Changes to a minibinder against a Hyphomicrobiales PAS domain-containing protein

The target was a PAS domain-containing protein from Hyphomicrobiales, possibly a single domain of it.

Target sequence: MDSRLMADRHPVLGRLYRLWLARGDGAALPLAENIAGRLADLDDVIVVIRRPAESDETPRIECSGRVVDRIFGVAMTGQPVGRLTPSSDHAENESALVFASGRTLMMEDQVELPGGPARIARLYLPLADSAGEVTAIIVGVAKVA

Starting binder sequence: SVRKLYLMSEDGDLLEIEIYEDKEKGKIRLKFKFYPDKKVKEIENTFKKDSANLKKTLYAIIKSAAKEFKELGFSAEEIKELTDVIYSLIQ

All structures and all effects on binding were computational predictions, and none was checked by experiment.

1. Changing binder leucine 7 to threonine and serine 9 to aspartate was predicted to be neutral, so the starting design remained the parent, the best design so far. In the binder's first strand, Leu7 had rested against target Leu97 and Leu105, whereas the smaller Thr7 only grazed Arg103 and Thr104. Asp9 gained a salt bridge to target Arg4 and a backbone hydrogen bond to Tyr17. The binder shifted, however, and its Tyr6 lost backbone pairing with target Met106, so gains and losses may have cancelled.

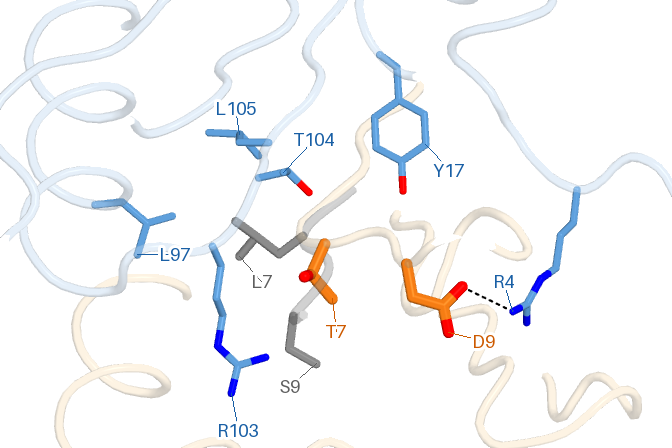
Binder leucine 7 to threonine and serine 9 to aspartate, with old side chains in gray, new ones in orange, and target Arg4, Tyr17, Leu97, Arg103, Thr104 and Leu105 in blue. In every panel, a dashed line is a polar contact in that particular model; the discussion ignores those that don't recur across predictions.

2. Binder glutamate 78 to methionine left predicted affinity about the same and was not kept. Glu78, in the second helix, had touched target Ser101 and formed a salt bridge with Arg103. Methionine lay against both, suggesting that a long, uncharged side chain could make up for the charge pair through packing.

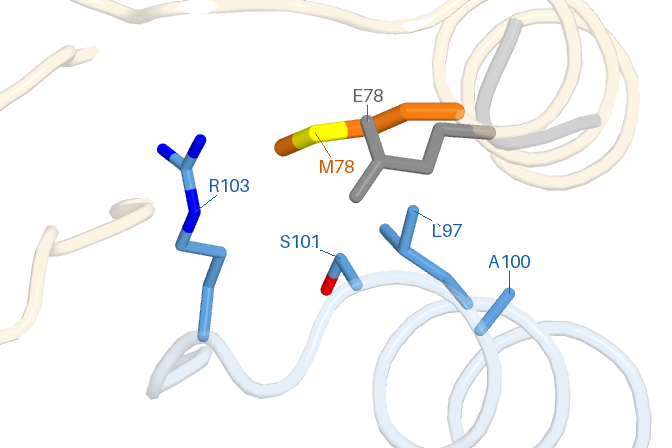
Binder glutamate 78 to methionine, with target Leu97, Ala100, Ser101 and Arg103.

3. Binder aspartate 84 to asparagine gave a large predicted gain and became the parent. This second-helix residue only brushed target Asn93 before and after, and binder Leu5 lost its contact with target Met107, so the contacts did not explain the gain. Removing a negative charge near a stretch of the target carrying Asp89 and Glu94 may have helped.

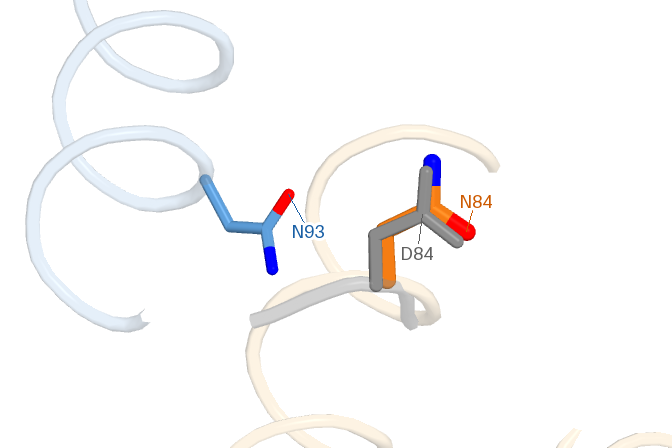
Binder aspartate 84 to asparagine, beside target Asn93.

4. The change of binder valine 2 to isoleucine was predicted to be neutral, and the parent stayed. Val2 had made no lasting contact, while the Ile2 backbone hydrogen-bonded to target Arg119. Further along the strand, binder Arg3, Lys4 and Leu5 met target Asp109, Glu108 and Met107, respectively, but this closer fit brought no clear predicted benefit.

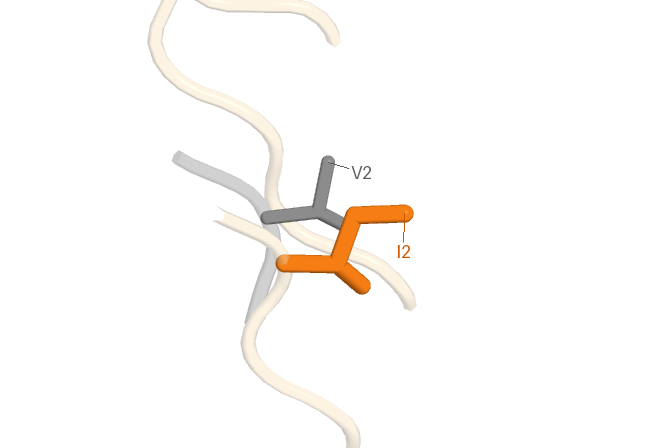
Binder valine 2 to isoleucine, with no target residue near enough to be drawn.

5. With binder arginine 3 to histidine and leucine 89 to isoleucine, predicted affinity increased, and both changes were carried forward. Arg3 had hardly reached target Asp109, whereas His3 sat against it and formed a hydrogen bond. In the second helix, Ile89 kept the leucine's contact with target His90 but not with Met107. Binder Leu5 regained target Met107, and the backbones of binder Val2 and Lys4 bonded to target Arg119 and Glu108. Similar strand contacts had appeared in step 4 without benefit, and neither change could be credited alone.

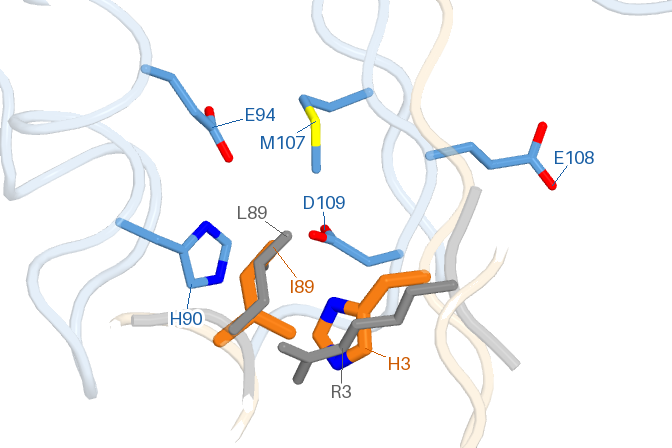
Binder arginine 3 to histidine and leucine 89 to isoleucine, with target His90, Glu94, Met107, Glu108 and Asp109.

6. Binder valine 85 to glutamine and glutamine 91 to asparagine were together predicted to be strongly deleterious and were dropped. The binder could no longer be placed reliably on the target. Val85 had nestled against Asn93, Glu94 and Leu97 of a target helix, while the terminal Gln91 had only skimmed target Asp89. A longer, polar side chain in the valine's snug site was the likelier cause.

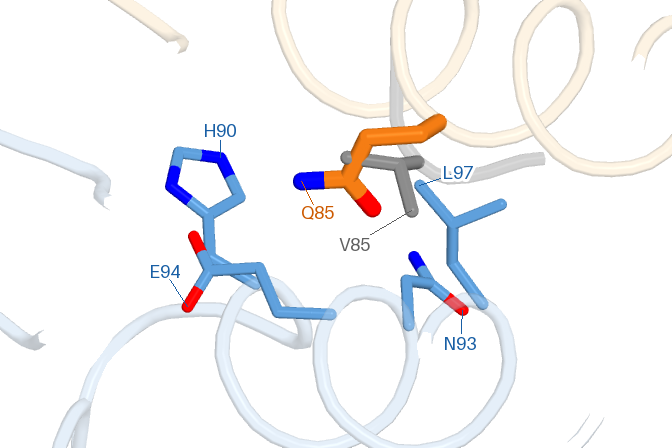
Binder valine 85 to glutamine, with target His90, Asn93, Glu94 and Leu97.

7. A large predicted loss followed binder phenylalanine 74 to lysine and isoleucine 89 to serine, leaving the parent in place. Again no dependable bound arrangement emerged. The loop residue Phe74 had lain against target Arg103, and Ile89 against target His90. Lysine would bring a positive charge toward the arginine, and serine would offer the histidine little surface, so either could have been responsible.

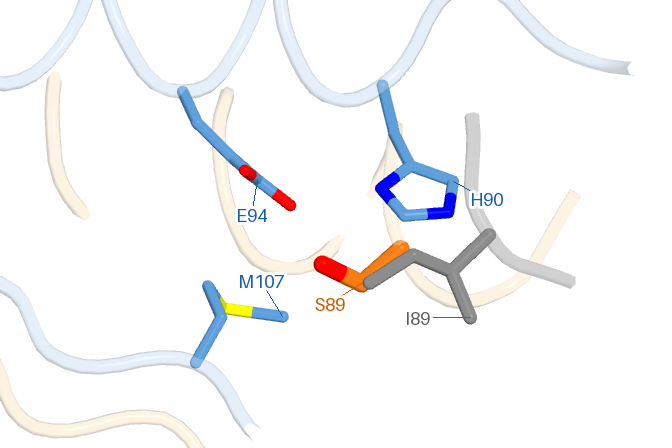
Binder isoleucine 89 to serine, overlaid on the parent's pose, with target His90, Glu94 and Met107.

8. Binder leucine 5 to glutamine and glutamate 78 to aspartate sharply decreased predicted affinity and were discarded. Leu5 had covered Leu105 and Met107 on the target strand, but Gln5 found no stable partner. The shorter Asp78 kept target Ser101 and lost the salt bridge to Arg103, while binder Leu7 and Leu82 both came away from target Leu97. Since the salt bridge had been replaceable in step 2, lost packing was the more plausible explanation.

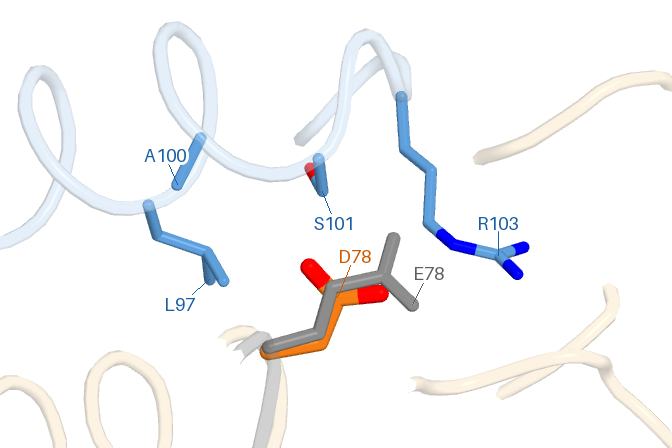
Binder glutamate 78 to aspartate, with target Leu97, Ala100, Ser101 and Arg103.

9. Changing binder glutamate 10 to tyrosine and serine 88 to aspartate was predicted to be deleterious, and neither was kept. Glu10, in the loop after the first strand, had touched target Ala27. Tyr10 spread over target Trp20, Leu21 and the loop from Gly24 to Leu29, hydrogen-bonding to that loop's backbone. Asp88 traded the serine's hydrogen bond to target Asn93 for bonds to His90, and sat near the like charge of target Asp89. That repulsion may have outweighed the added contacts, though the tyrosine was not tested alone.

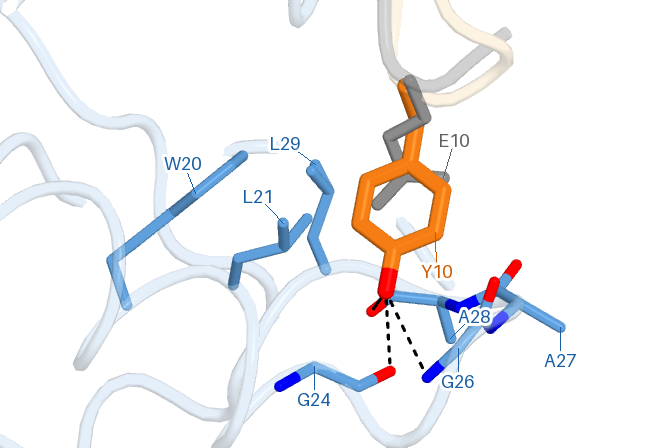
Binder glutamate 10 to tyrosine, with target Trp20, Leu21, Gly24 and Gly26 through Leu29.

10. Binder glutamate 10 to aspartate and leucine 82 to glutamate produced a large predicted loss, so the parent stood. Asp10 scarcely reached target Leu21. Leu82, in the second helix, had leaned on target Leu97, whereas Glu82 formed a salt bridge with Arg103. The binder moved, its Leu7 left target Leu97 and Leu105, and its Met8 lost backbone pairing with Thr104. A charge in this hydrophobic cluster probably cost more than the salt bridge returned.

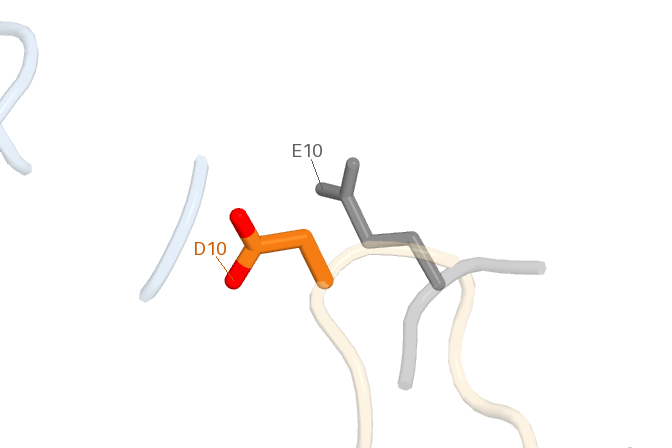
Binder glutamate 10 to aspartate, with the parent overlaid on the new pose and no target residue near enough to be drawn.

11. For binder phenylalanine 74 to glutamate with asparagine 84 to histidine, predicted affinity decreased greatly, and the pair was set aside. Despite its complementary charge, Glu74 did not hold on to target Arg103 as the ring had. Binder Gly73 lost its backbone hydrogen bond to that arginine, although Glu71 gained one, and binder Leu7 left target Leu97. His84, like the asparagine, only brushed target Asn93. Together with step 7, this suggested a need for the ring, though position 84 had already mattered with little contact.

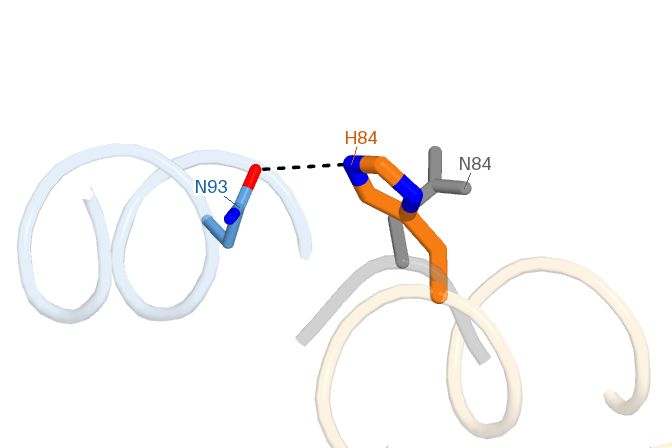
Binder asparagine 84 to histidine, beside target Asn93.

12. Binder leucine 72 to isoleucine and isoleucine 89 to tyrosine brought a predicted loss and were not retained. In the first helix, Ile72 lost the backbone hydrogen bond to target Arg103. Tyr89 hydrogen-bonded to target His90, Glu94, Asp109 and Arg122, but binder His3 no longer rested on Asp109, and Val2 lost its bond to target Arg119. The bulky tyrosine may have made its contacts at the expense of the binder's first strand.

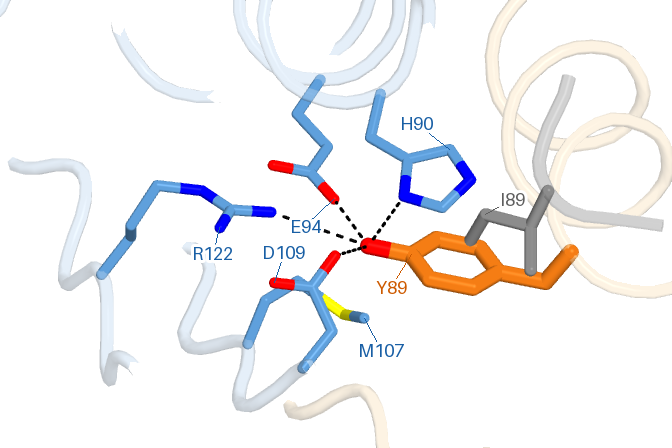
Binder isoleucine 89 to tyrosine, with target His90, Glu94, Met107, Asp109 and Arg122.

13. The pairing of binder leucine 7 to phenylalanine with leucine 72 to serine was predicted to be neutral and was not adopted. Phe7 met the same target residues as the leucine: Leu97, Arg103 and Leu105. Binder Met8 exchanged backbone pairing with target Thr104 for contact with Leu105 and Met106. Ser72 lost the backbone bond to target Arg103, suggesting that this bond alone did not account for step 12.

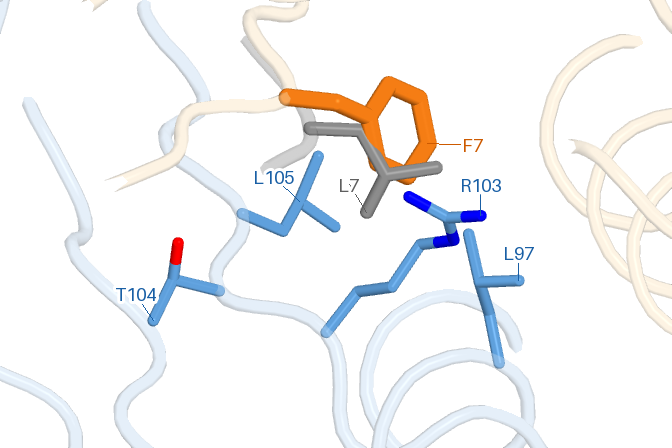
Binder leucine 7 to phenylalanine, with target Leu97, Arg103, Thr104 and Leu105.

14. Binder glutamate 10 to arginine and glutamate 78 to arginine were predicted to be highly deleterious, and the parent was retained. Arg10 lay along target Trp20, Leu21 and Ala27 and bonded to the Gly26 backbone. Arg78 put a positive charge beside target Arg103 in place of the salt bridge, and binder Gly73 and Ile89 lost their holds on target Arg103 and His90. Repulsion at position 78 was the likely cause, consistent with the tolerance of uncharged methionine there.

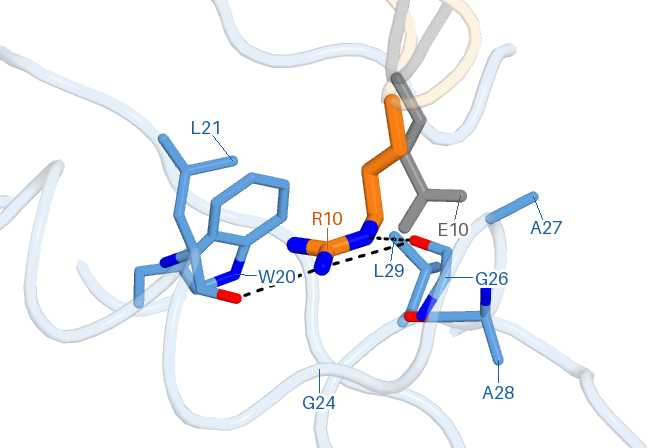
Binder glutamate 10 to arginine, with target Trp20, Leu21, Gly24 and Gly26 through Leu29.

15. Binder methionine 8 to glutamine and glutamate 10 to leucine were predicted to be beneficial, and this design became the parent. Gln8 gave up the methionine's contact with target Met1 but kept the backbone pairing with Thr104 and added further hydrogen bonding to it. Leu10 settled against target Trp20, Ala28 and Leu29, where glutamate had reached only Ala27. That nonpolar patch plausibly suited leucine better, although the two contributions were not separated.

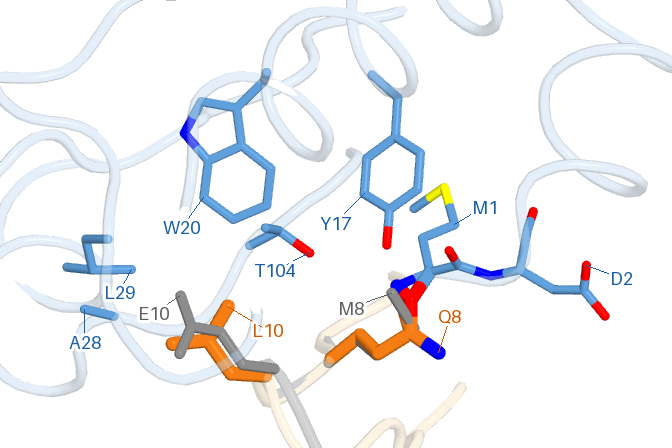
Binder methionine 8 to glutamine and glutamate 10 to leucine, with target Met1, Asp2, Tyr17, Trp20, Ala28, Leu29 and Thor104.

16. Changing binder serine 88 to histidine made no clear difference to predicted affinity, so serine stayed. Ser88 had touched target His90 and hydrogen-bonded to Asn93, while His88 simply rested against Asn93. The hydrogen bond therefore seemed replaceable, which fitted the idea that charge had been the difficulty in step 9.

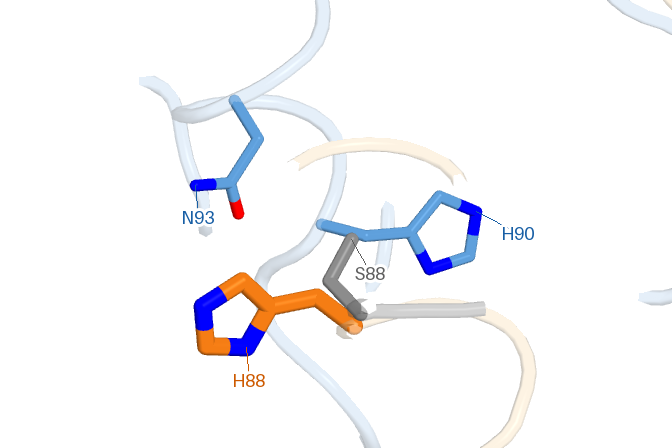
Binder serine 88 to histidine, with target His90 and Asn93.

17. Binder glutamate 81 to phenylalanine was predicted to be neutral and was not carried forward. From the second helix, Glu81 had contacted target Leu97, and the ring extended this to Ala96 and Ala100. The contacts did not show why the added nonpolar coverage brought no benefit.

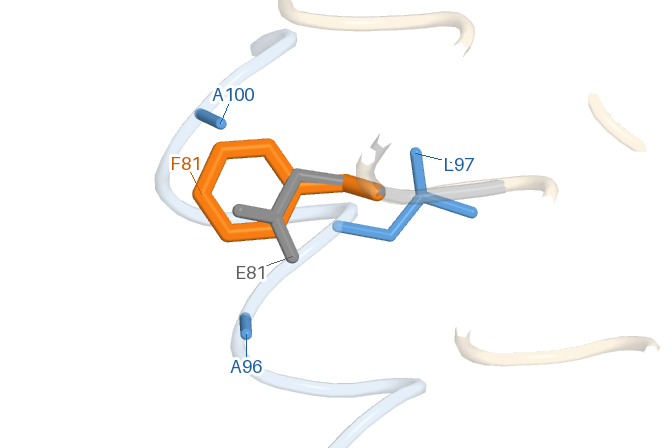
Binder glutamate 81 to phenylalanine, with target Ala96, Leu97 and Ala100.

The best design came from step 15, with a confidently modelled interface and a large predicted gain over the start. It carried arginine 3 to histidine, methionine 8 to glutamine, glutamate 10 to leucine, aspartate 84 to asparagine and leucine 89 to isoleucine.

Final binder sequence: SVHKLYLQSLDGDLLEIEIYEDKEKGKIRLKFKFYPDKKVKEIENTFKKDSANLKKTLYAIIKSAAKEFKELGFSAEEIKELTNVIYSIIQ

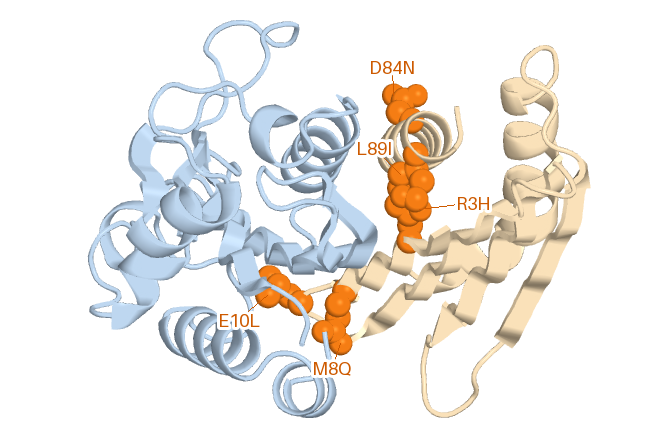
The whole final complex, with the target in pale blue, the binder in pale orange and the side chains that differ from the start as orange spheres.

The predictions favored a binder whose first strand paired through its backbone with the target strand from Thr104 to Glu108, and whose second helix covered the target helix around Leu97. Hydrophobic side chains appeared to carry this interface: binder Leu5 against target Met107, Leu82 and Val85 against Leu97, and Ile89 against His90. Around target Arg103, the favored arrangement was phenylalanine at binder position 74 and a long side chain without positive charge, glutamate or methionine, at 78.

At the edges, the only predicted gain traced to a single change came from asparagine in place of aspartate at binder position 84. Binder His3 against target Asp109, Gln8 at Thr104 and Leu10 in the patch around Trp20 were each favored as part of a pair. Binder positions 2, 7, 81 and 88 accepted some other residues without clear benefit.

The predictions disfavored designs with polar or charged residues at binder positions 5, 74, 82 or 85, aspartate or arginine at 78, aspartate at 88, and serine or tyrosine at 89, though each of these came with a second change. Added hydrogen bonds and salt bridges brought no predicted gain when they came with disturbed packing, lost strand pairing or like charges side by side.